# Editing a Minibinder Against a PemK/MazF Family Toxin

The target is a type II toxin-antitoxin system PemK/MazF family toxin from *Priestia megaterium*.

Target sequence: MSNELNNNSSNTATPAKFRDKELELGQCFLAYVNFREPLEHQGKNRPIVIFRDTEENKLYAFPVTSQIDTPFNKRYGYRVKDLDAAGFSKDSVIQCHSSNLKEIKPENIRRQLGNLSERDVTGLLIKSLQVRQMEKAQERRLSQRNELER

Starting binder, 83 residues: RRRRRRRRDDDDDELELRLDMENARYLMFLLSQAVQTEREGEFVEALEKTLADMIPRAREMFLERVKNRGGRYNEVYRRIKDV

Structure prediction before any mutation:
């Protein structure tokens, strides 16, 4: 009700439309993500999946993309199975590589798209674990290469 | 001929420990997400495989952190403590 009128009253900081404590894994949002932090207009609204780190009390997001066929996304992306539940209109992957993880602020969340199905939550967590193992193996290989160069 | 005194072996062990310690922190992050969404039962099987491949010191530190969390983590700990 009336989500149009409350957006005009911010004075010092834009109030978040979503309460921080209610944000948890599996929720899918359209959110502003700026990957070129020096320039305020370099970000874009994009689909994301929310992650909460309760130890640090920080919100993170994995981006969602319909570019499902790139080598990077085929290797490091979780292919969403239940698109309707998530609110995604196209075949989509959730980008699970640690370089894709972005800390987000609640005020940058625009609207909820949906919720991952239970099997997509489980699959995302398992894929994220697998991706981390791949990253560890890559880090090991790079460290060995650096040792030889010295 | 025998060449067992290798600094490379010691450096590899330190690298593996560092990587597994960083991995353990990320595993705890993922496990916390699984517990929050009540998916820990399904996640634990994959977690067990990962823990089995970790060096023992890193695995033991992860297990201690899970044990110390209590609550819903107690069932997770019970399933993974013998990996």
């Amino acid at each position: 009700m009336s989500n149009e009128l409350n957006n005009n009253s911010s004075n010092t900081a834009t109030p978040a439309k979503f309460r921080d404590k209610e944000l948890e894994l599996g929720q899918c949002f359209l959110a502003y993500v700026n990957f070129r932090e020096p320039l305020e207009h370099q970000g874009k609204n994009r689909p994301i999946v929310i992650f909460r780190d309760t130890e640090e009390n920080k919100l993170y997001a994995f981006p969602v993309t319909s570019q499902i066929d790139t080598p990077f996304n085929k290797r490091y992306g979780y292919r969403v199975k239940d698109l309707d539940a998530a609110g995604f209109s196209k075949d989509s992957v959730i980008q699970c590589h640690s370089s894709n993880l972005k800390e987000i602020k609640p005020e940058n969340i625009r609207r909820q798209l949906g919720n991952l199905s239970e099997r997509d939550v489980t699959g995302l967590l398992i894929k994220s674990l697998q991706v981390r193992q791949m990253e560890k193996a890559q880090e090991r290989r790079l460290s060995q290469r650096n040792e030889l160069e010295r | 001929r025998r060449r067992r005194r290798r600094r490379r072996d010691d450096d590899d062990d330190e690298l593996e420990l560092r990587l597994d310690m960083e991995n353990a922190r990320y595993l705890m992050f993922l496990l916390s997400q699984a517990v929050q969404t009540e998916r820990e039962g399904e996640f634990v099987e994959a977690l067990e495989k990962t823990l089995a491949d970790m060096i023992p010191r890193a695995r033991e530190m992860f297990l201690e952190r899970v044990k110390n969390r209590g609550g819903r983590y107690n069932e997770v700990y019970r399933r993974i403590k013998d990996v």

Every structure and every effect on binding below is computed, taken from a structure prediction model's assessment of the interface, and none of it is measured.

## 1. L30E and A34K

This round makes two edits in the binder's helix 1, L30E and A34K. Together they are predicted to weaken binding by a large margin, so the starting design remains the parent. In the parent, Leu30 rests against the target's Ser128 and Leu129, while Ala34 makes only slight contact with the target's Leu125. Afterwards Glu30 sits against Leu125, Lys34 has no steady partner, and the whole binder shifts. Nearby, binder Glu22 loses its salt bridge with the target's Arg132. A charged side chain is probably a poor match for the target's leucines, but the pair cannot be separated here.

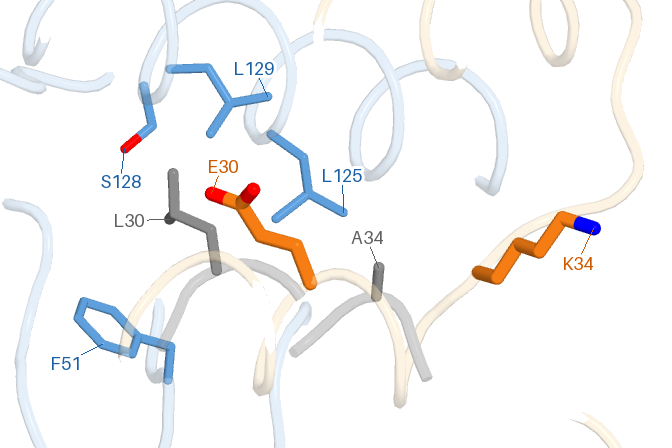
L30E and A34K, with the old side chains in gray, the new ones in orange, and the target's Phe51, Leu125, Ser128 and Leu129 in blue. These views use one predicted model apiece and draw its polar contacts as dashes; the text counts only contacts that most of the models share.

## 2. F29Y

The next edit is F29Y, also in helix 1. It is expected to hurt binding badly, and the parent stays as it was. Phe29 lies against the target's Phe51 and Asp53; Tyr29 keeps Phe51 but loses Asp53. The neighboring binder residue Gln33 also gives up its contact with Phe51 and its hydrogen bond to the backbone of the target's Arg52. Tyrosine is phenylalanine plus a polar hydroxyl, so the likely inference is that this spot does not easily accept the added group.

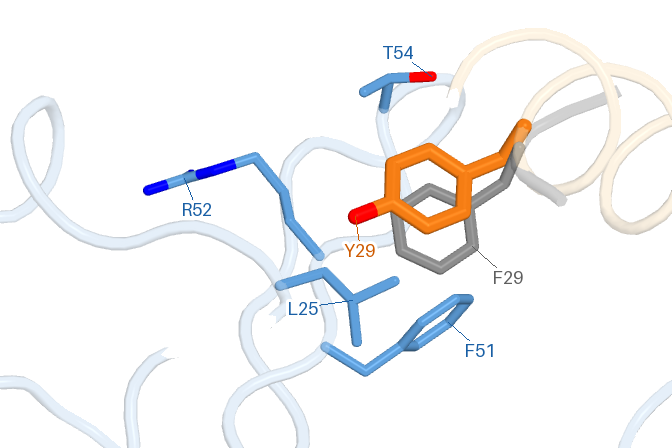
F29Y, with the old binder laid onto the new pose, near the target's Leu25, Phe51, Arg52 and Thr54.

## 3. R8L

R8L changes the last arginine in the run that opens the binder, at the start of helix 1. The modelled interaction gets stronger, and the design with Leu8 becomes the new parent. Neither Arg8 nor Leu8 has a steady contact with the target. The one recorded gain is farther along the helix, where binder Asn23 now touches the target's Lys136. The contacts do not explain why this edit should help.

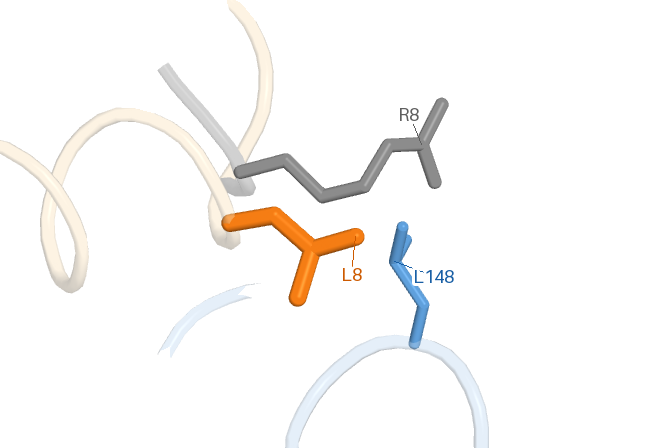
R8L, with the target's Leu148 nearby.

## 4. L19F

At position 19 in helix 1, L19F swaps one greasy side chain for a larger, aromatic one. Predicted binding is about the same, so the edit is not carried forward. Leu19 lies against the target's Lys136 and Glu139, while Phe19 keeps only Lys136. Both side chains are hydrophobic, which may be why the exchange matters so little.

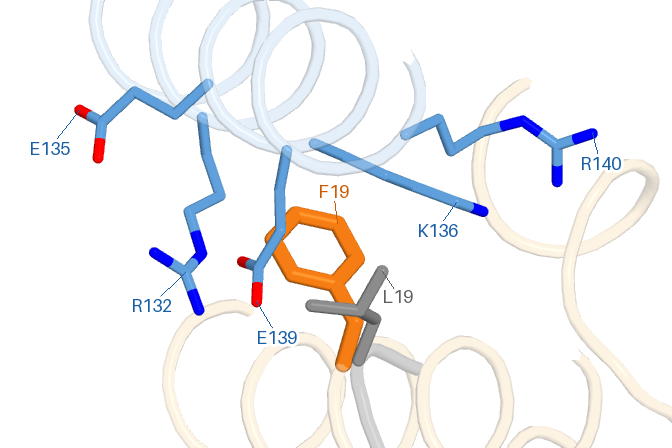
L19F, beside the target's Arg132, Glu135, Lys136, Glu139 and Arg140.

## 5. D12Y and F43E

Two edits arrive together: D12Y near the start of helix 1, and F43E in helix 2. The modelled interaction becomes much weaker, and the parent is kept. Asp12 sits close to the target's Glu147, a pairing of like charges; Tyr12 instead rests against the target's Ser143. Phe43 lies against the target's Leu125 and Leu129, whereas Glu43 turns to Thr122, with a hydrogen bond. The pose shifts as well, and binder Phe29 loses Asp53 while binder Leu30 loses Ser128. Trading an aromatic ring beside two leucines for a charge is a plausible cause, but this round does not isolate it.

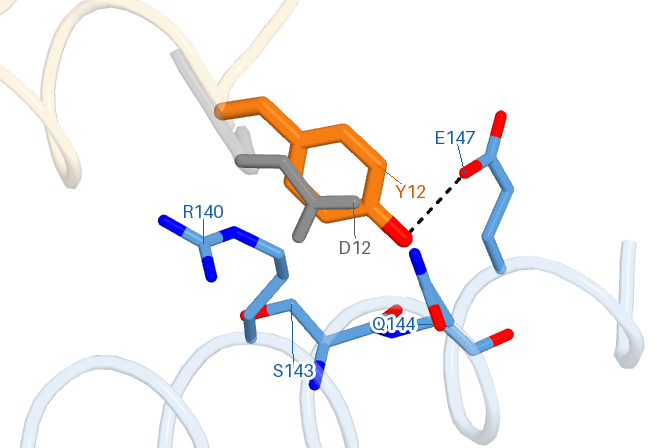
D12Y, with the old binder laid onto the new pose, near the target's Arg140, Ser143, Gln144 and Glu147.

## 6. L15W

L15W puts a much bulkier aromatic residue into helix 1. It is predicted to leave binding essentially unchanged, and the parent keeps Leu15. Leucine touches the target's Ser143; tryptophan reaches both Ser143 and Glu139. Meanwhile, binder Asn23 loses its contact with Lys136. The extra contact made by the larger ring may simply be offset by that loss.

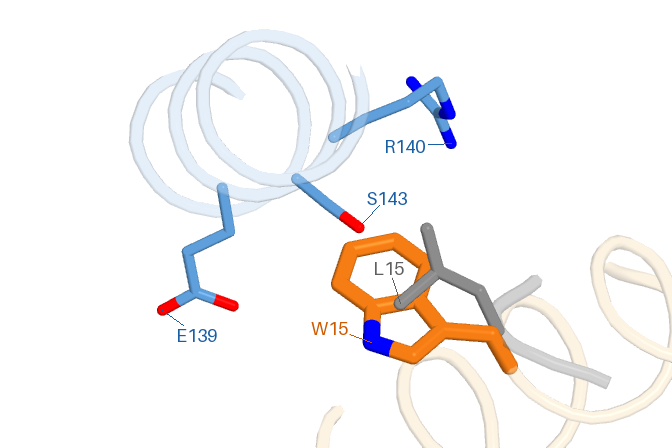
L15W, beside the target's Glu139, Arg140 and Ser143.

## 7. Q33N

Here Gln33, in helix 1, is shortened by Q33N. The edit is expected to help, and Asn33 enters the parent. Gln33 lies against the target's Leu25 and Leu125 and hydrogen-bonds to the backbone of Arg52. Asn33 keeps Leu25 and that hydrogen bond, but exchanges Leu125 for Phe51. In helix 2, binder Arg39 also gains contact with the target's Val121. One reading is that the smaller amide fits better while preserving the polar link.

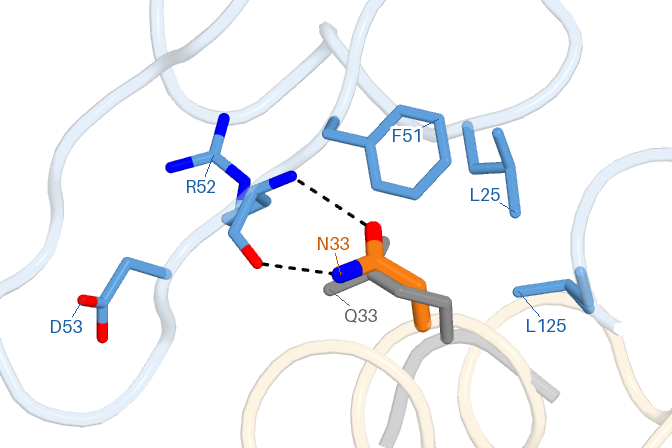
Q33N, near the target's Leu25, Phe51, Arg52, Asp53 and Leu125.

## 8. E38G

E38G falls in the loop joining helices 1 and 2. Predicted binding barely moves, so Glu38 stays in the parent. Neither the glutamate nor the glycine has a steady contact with the target, which fits an edit with little effect on the interface.

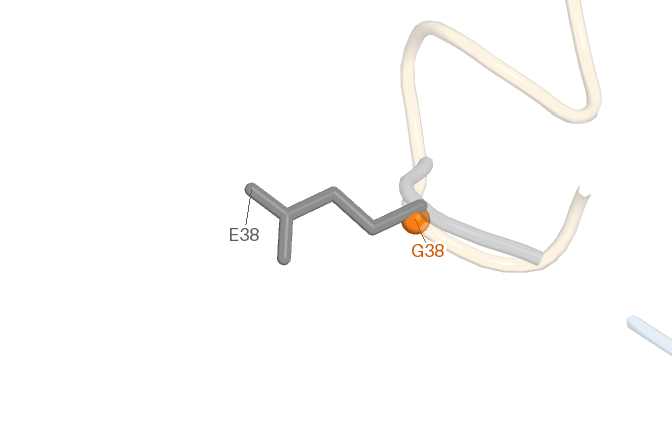
E38G, with no target residue close enough to be drawn.

## 9. L19M

Position 19 comes up again, this time with L19M. The modelled interaction is about as strong as before, and Leu19 is retained. In the current parent, Leu19 touches the target's Lys136, Glu139 and Arg140; Met19 holds on to Arg140 alone. Binder Glu16 also loses its packing against Arg140. As with phenylalanine, another hydrophobic side chain seems tolerated here even with fewer contacts.

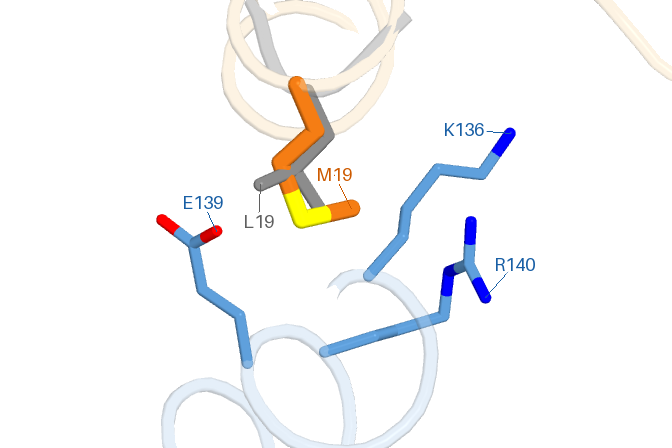
L19M, beside the target's Lys136, Glu139 and Arg140.

## 10. T50V and R57E

This round pairs T50V in helix 2 with R57E in helix 3. The combination is predicted to strengthen binding, and both edits join the parent. Thr50 and Val50 alike rest against the target's Leu129 and Gln133, while position 57 has no steady target contact before or after. Valine is more hydrophobic than threonine, which could suit Leu129, but the round cannot show which edit is responsible.

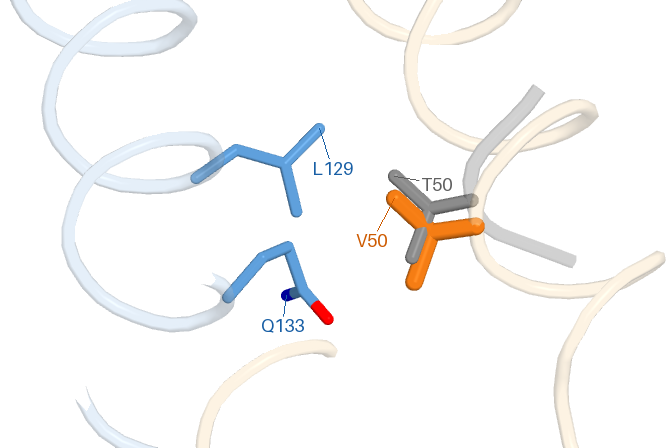
T50V, beside the target's Leu129 and Gln133.

## 11. D12E and E45P

D12E, in helix 1, is tested alongside E45P, in helix 2. Together they leave predicted binding about level, and neither is adopted. Asp12 has no steady contact in this parent; Glu12 comes close to the target's Glu147, where like charges should repel. Position 45 touches nothing steadily in either form. Elsewhere, binder Thr37 gains Val121 and binder Leu27 loses Leu129, changes that may roughly cancel.

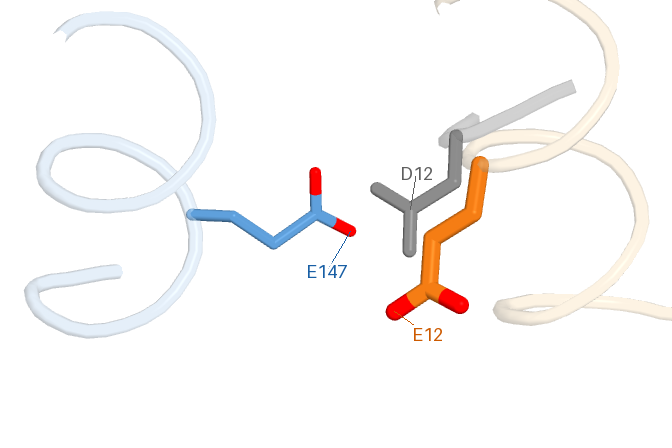
D12E, near the target's Glu147.

## 12. E75R

E75R reverses a charge in helix 4. No real change in binding is expected, so the parent keeps Glu75. Neither side chain has a steady contact with the target, so even a full charge reversal probably has little to act on.

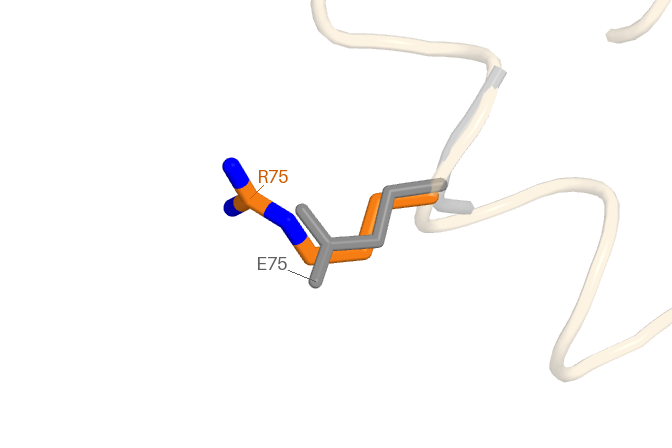
E75R, with no target residue close enough to be drawn.

## 13. Q36E

In Q36E, a neutral side chain late in helix 1 becomes negatively charged. The modelled interaction holds steady, and Gln36 remains in the parent. Gln36 makes only faint contact with the target's Glu24, Arg52 and Thr54, and Glu36 has no steady contact at all. Binder Leu27 also loses Leu129. With so little contact to begin with, position 36 probably contributes little.

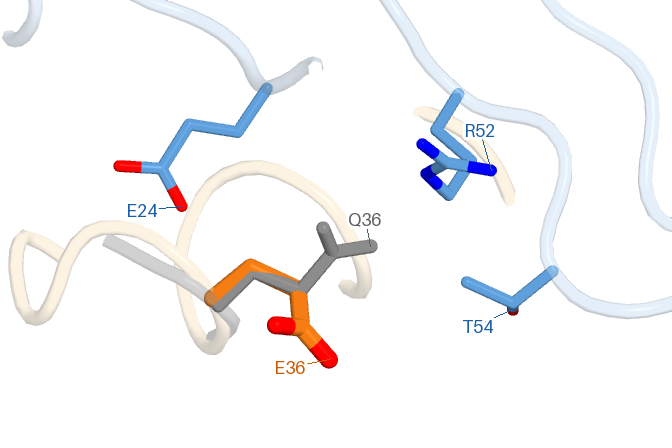
Q36E, near the target's Glu24, Arg52 and Thr54.

## 14. E22N

E22N removes a negative charge from helix 1. Predicted binding is again about the same, and the parent is unchanged. Glu22 sits near the target's Glu139, a like-charge pairing; Asn22 makes only slight contact with the target's Arg132, and binder Leu27 loses Leu129. Relief from the repulsion may be balanced by what is lost.

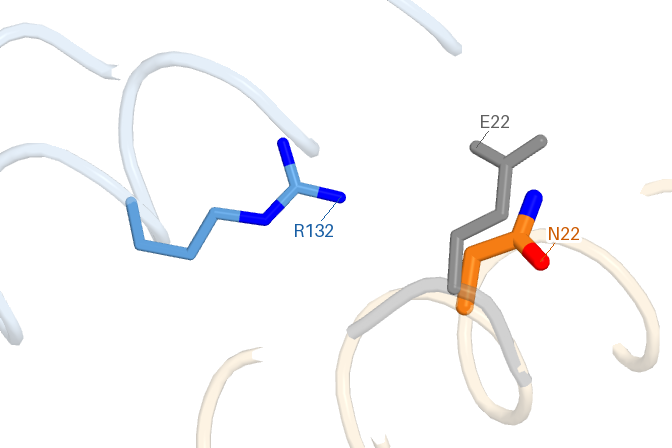
E22N, near the target's Arg132.

## 15. L30K

L30K returns to position 30, now as a single edit. It is predicted to weaken binding greatly, so Leu30 stays. Leucine rests against the target's Ser128 and Leu129, but with lysine the model no longer places the binder reliably, leaving no contacts to interpret. Glutamate was part of a similarly large loss in the first round, so the likely problem is charge of either sign at a greasy spot.

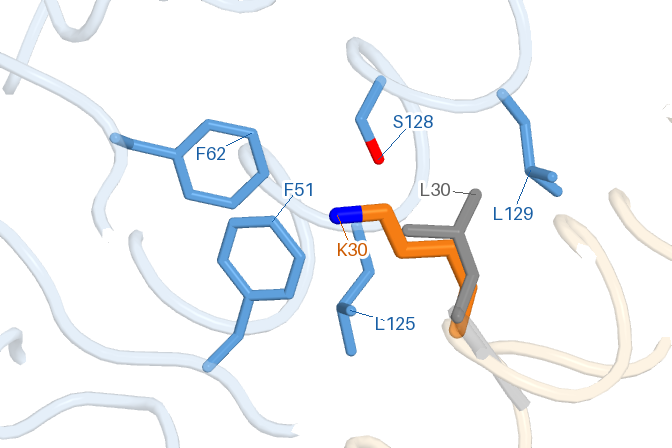
L30K, near the target's Phe51, Phe62, Leu125, Ser128 and Leu129.

## 16. N33L

The last edit, N33L, makes position 33 hydrophobic. Binding is expected to suffer, and Asn33 is kept. Leu33 still touches the target's Leu25 and Phe51 and even adds Leu125, but the hydrogen bond to the backbone of Arg52 is gone. Binder Glu22 gains a salt bridge with Arg132, and binder Thr37 gains Val121. Since contacts are added overall, the missing hydrogen bond is the likeliest reason for the decline.

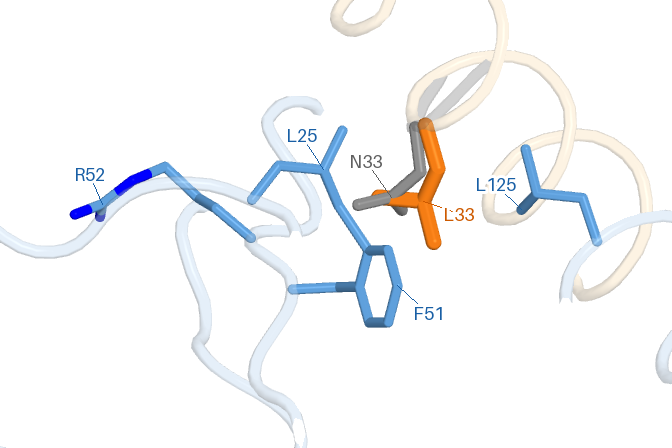
N33L, near the target's Leu25, Phe51, Arg52 and Leu125.

## The final design

The best design is the parent from round 10, carrying R8L, Q33N, T50V and R57E. Its binding is predicted to be far stronger than the starting design's.

Final binder sequence: RRRRRRRLDDDDDELELRLDMENARYLMFLLSNAVQTEREGEFVEALEKVLADMIPEAREMFLERVKNRGGRYNEVYRRIKDV

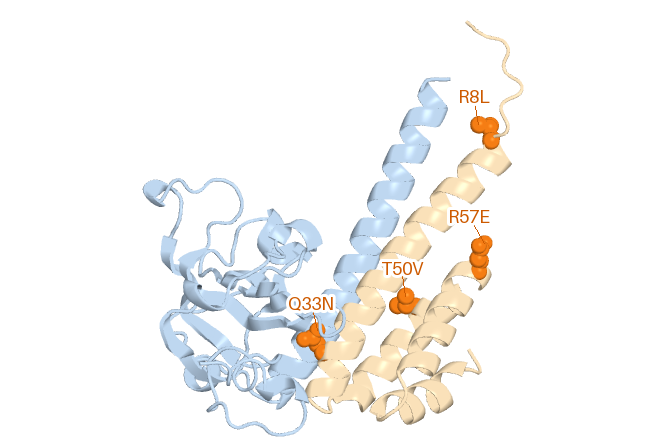
The whole final complex, with the target in pale blue, the binder in pale orange, and the side chains that differ from the start as orange spheres.

## What this target wants from a binder

The predictions favor a hydrophobic core on helix 1. Position 30 needs an uncharged, greasy side chain against Ser128 and Leu129, and position 29 favors phenylalanine over tyrosine among the target's Phe51, Arg52, Asp53, Tyr60 and Leu101. Helix 2 appears to extend this surface: Phe43 meets Leu125 and Leu129, and Val50 meets Leu129 and Gln133, though both positions were tested only in paired edits.

Position 33 calls for a compact amide. Asparagine is predicted to beat both glutamine and leucine there, touching Leu25 and Phe51 while hydrogen-bonding to the backbone of Arg52.

Around this core, opposite charges meet: binder Glu16 with Arg140, Asp20 with Lys136, Arg39 with Glu118, and Arg65 and Arg69 with Glu55. These pairs are sensible to keep, although no round edits them.

Positions 15, 19, 22 and 36 tolerate the substitutions tried, as do 38 and 75, which lie away from the target. The gain from R8L remains unexplained. Above all, the predictions advise against placing a charge at position 30, adding a hydroxyl at position 29, or giving up the polar group at position 33 for more greasy contact.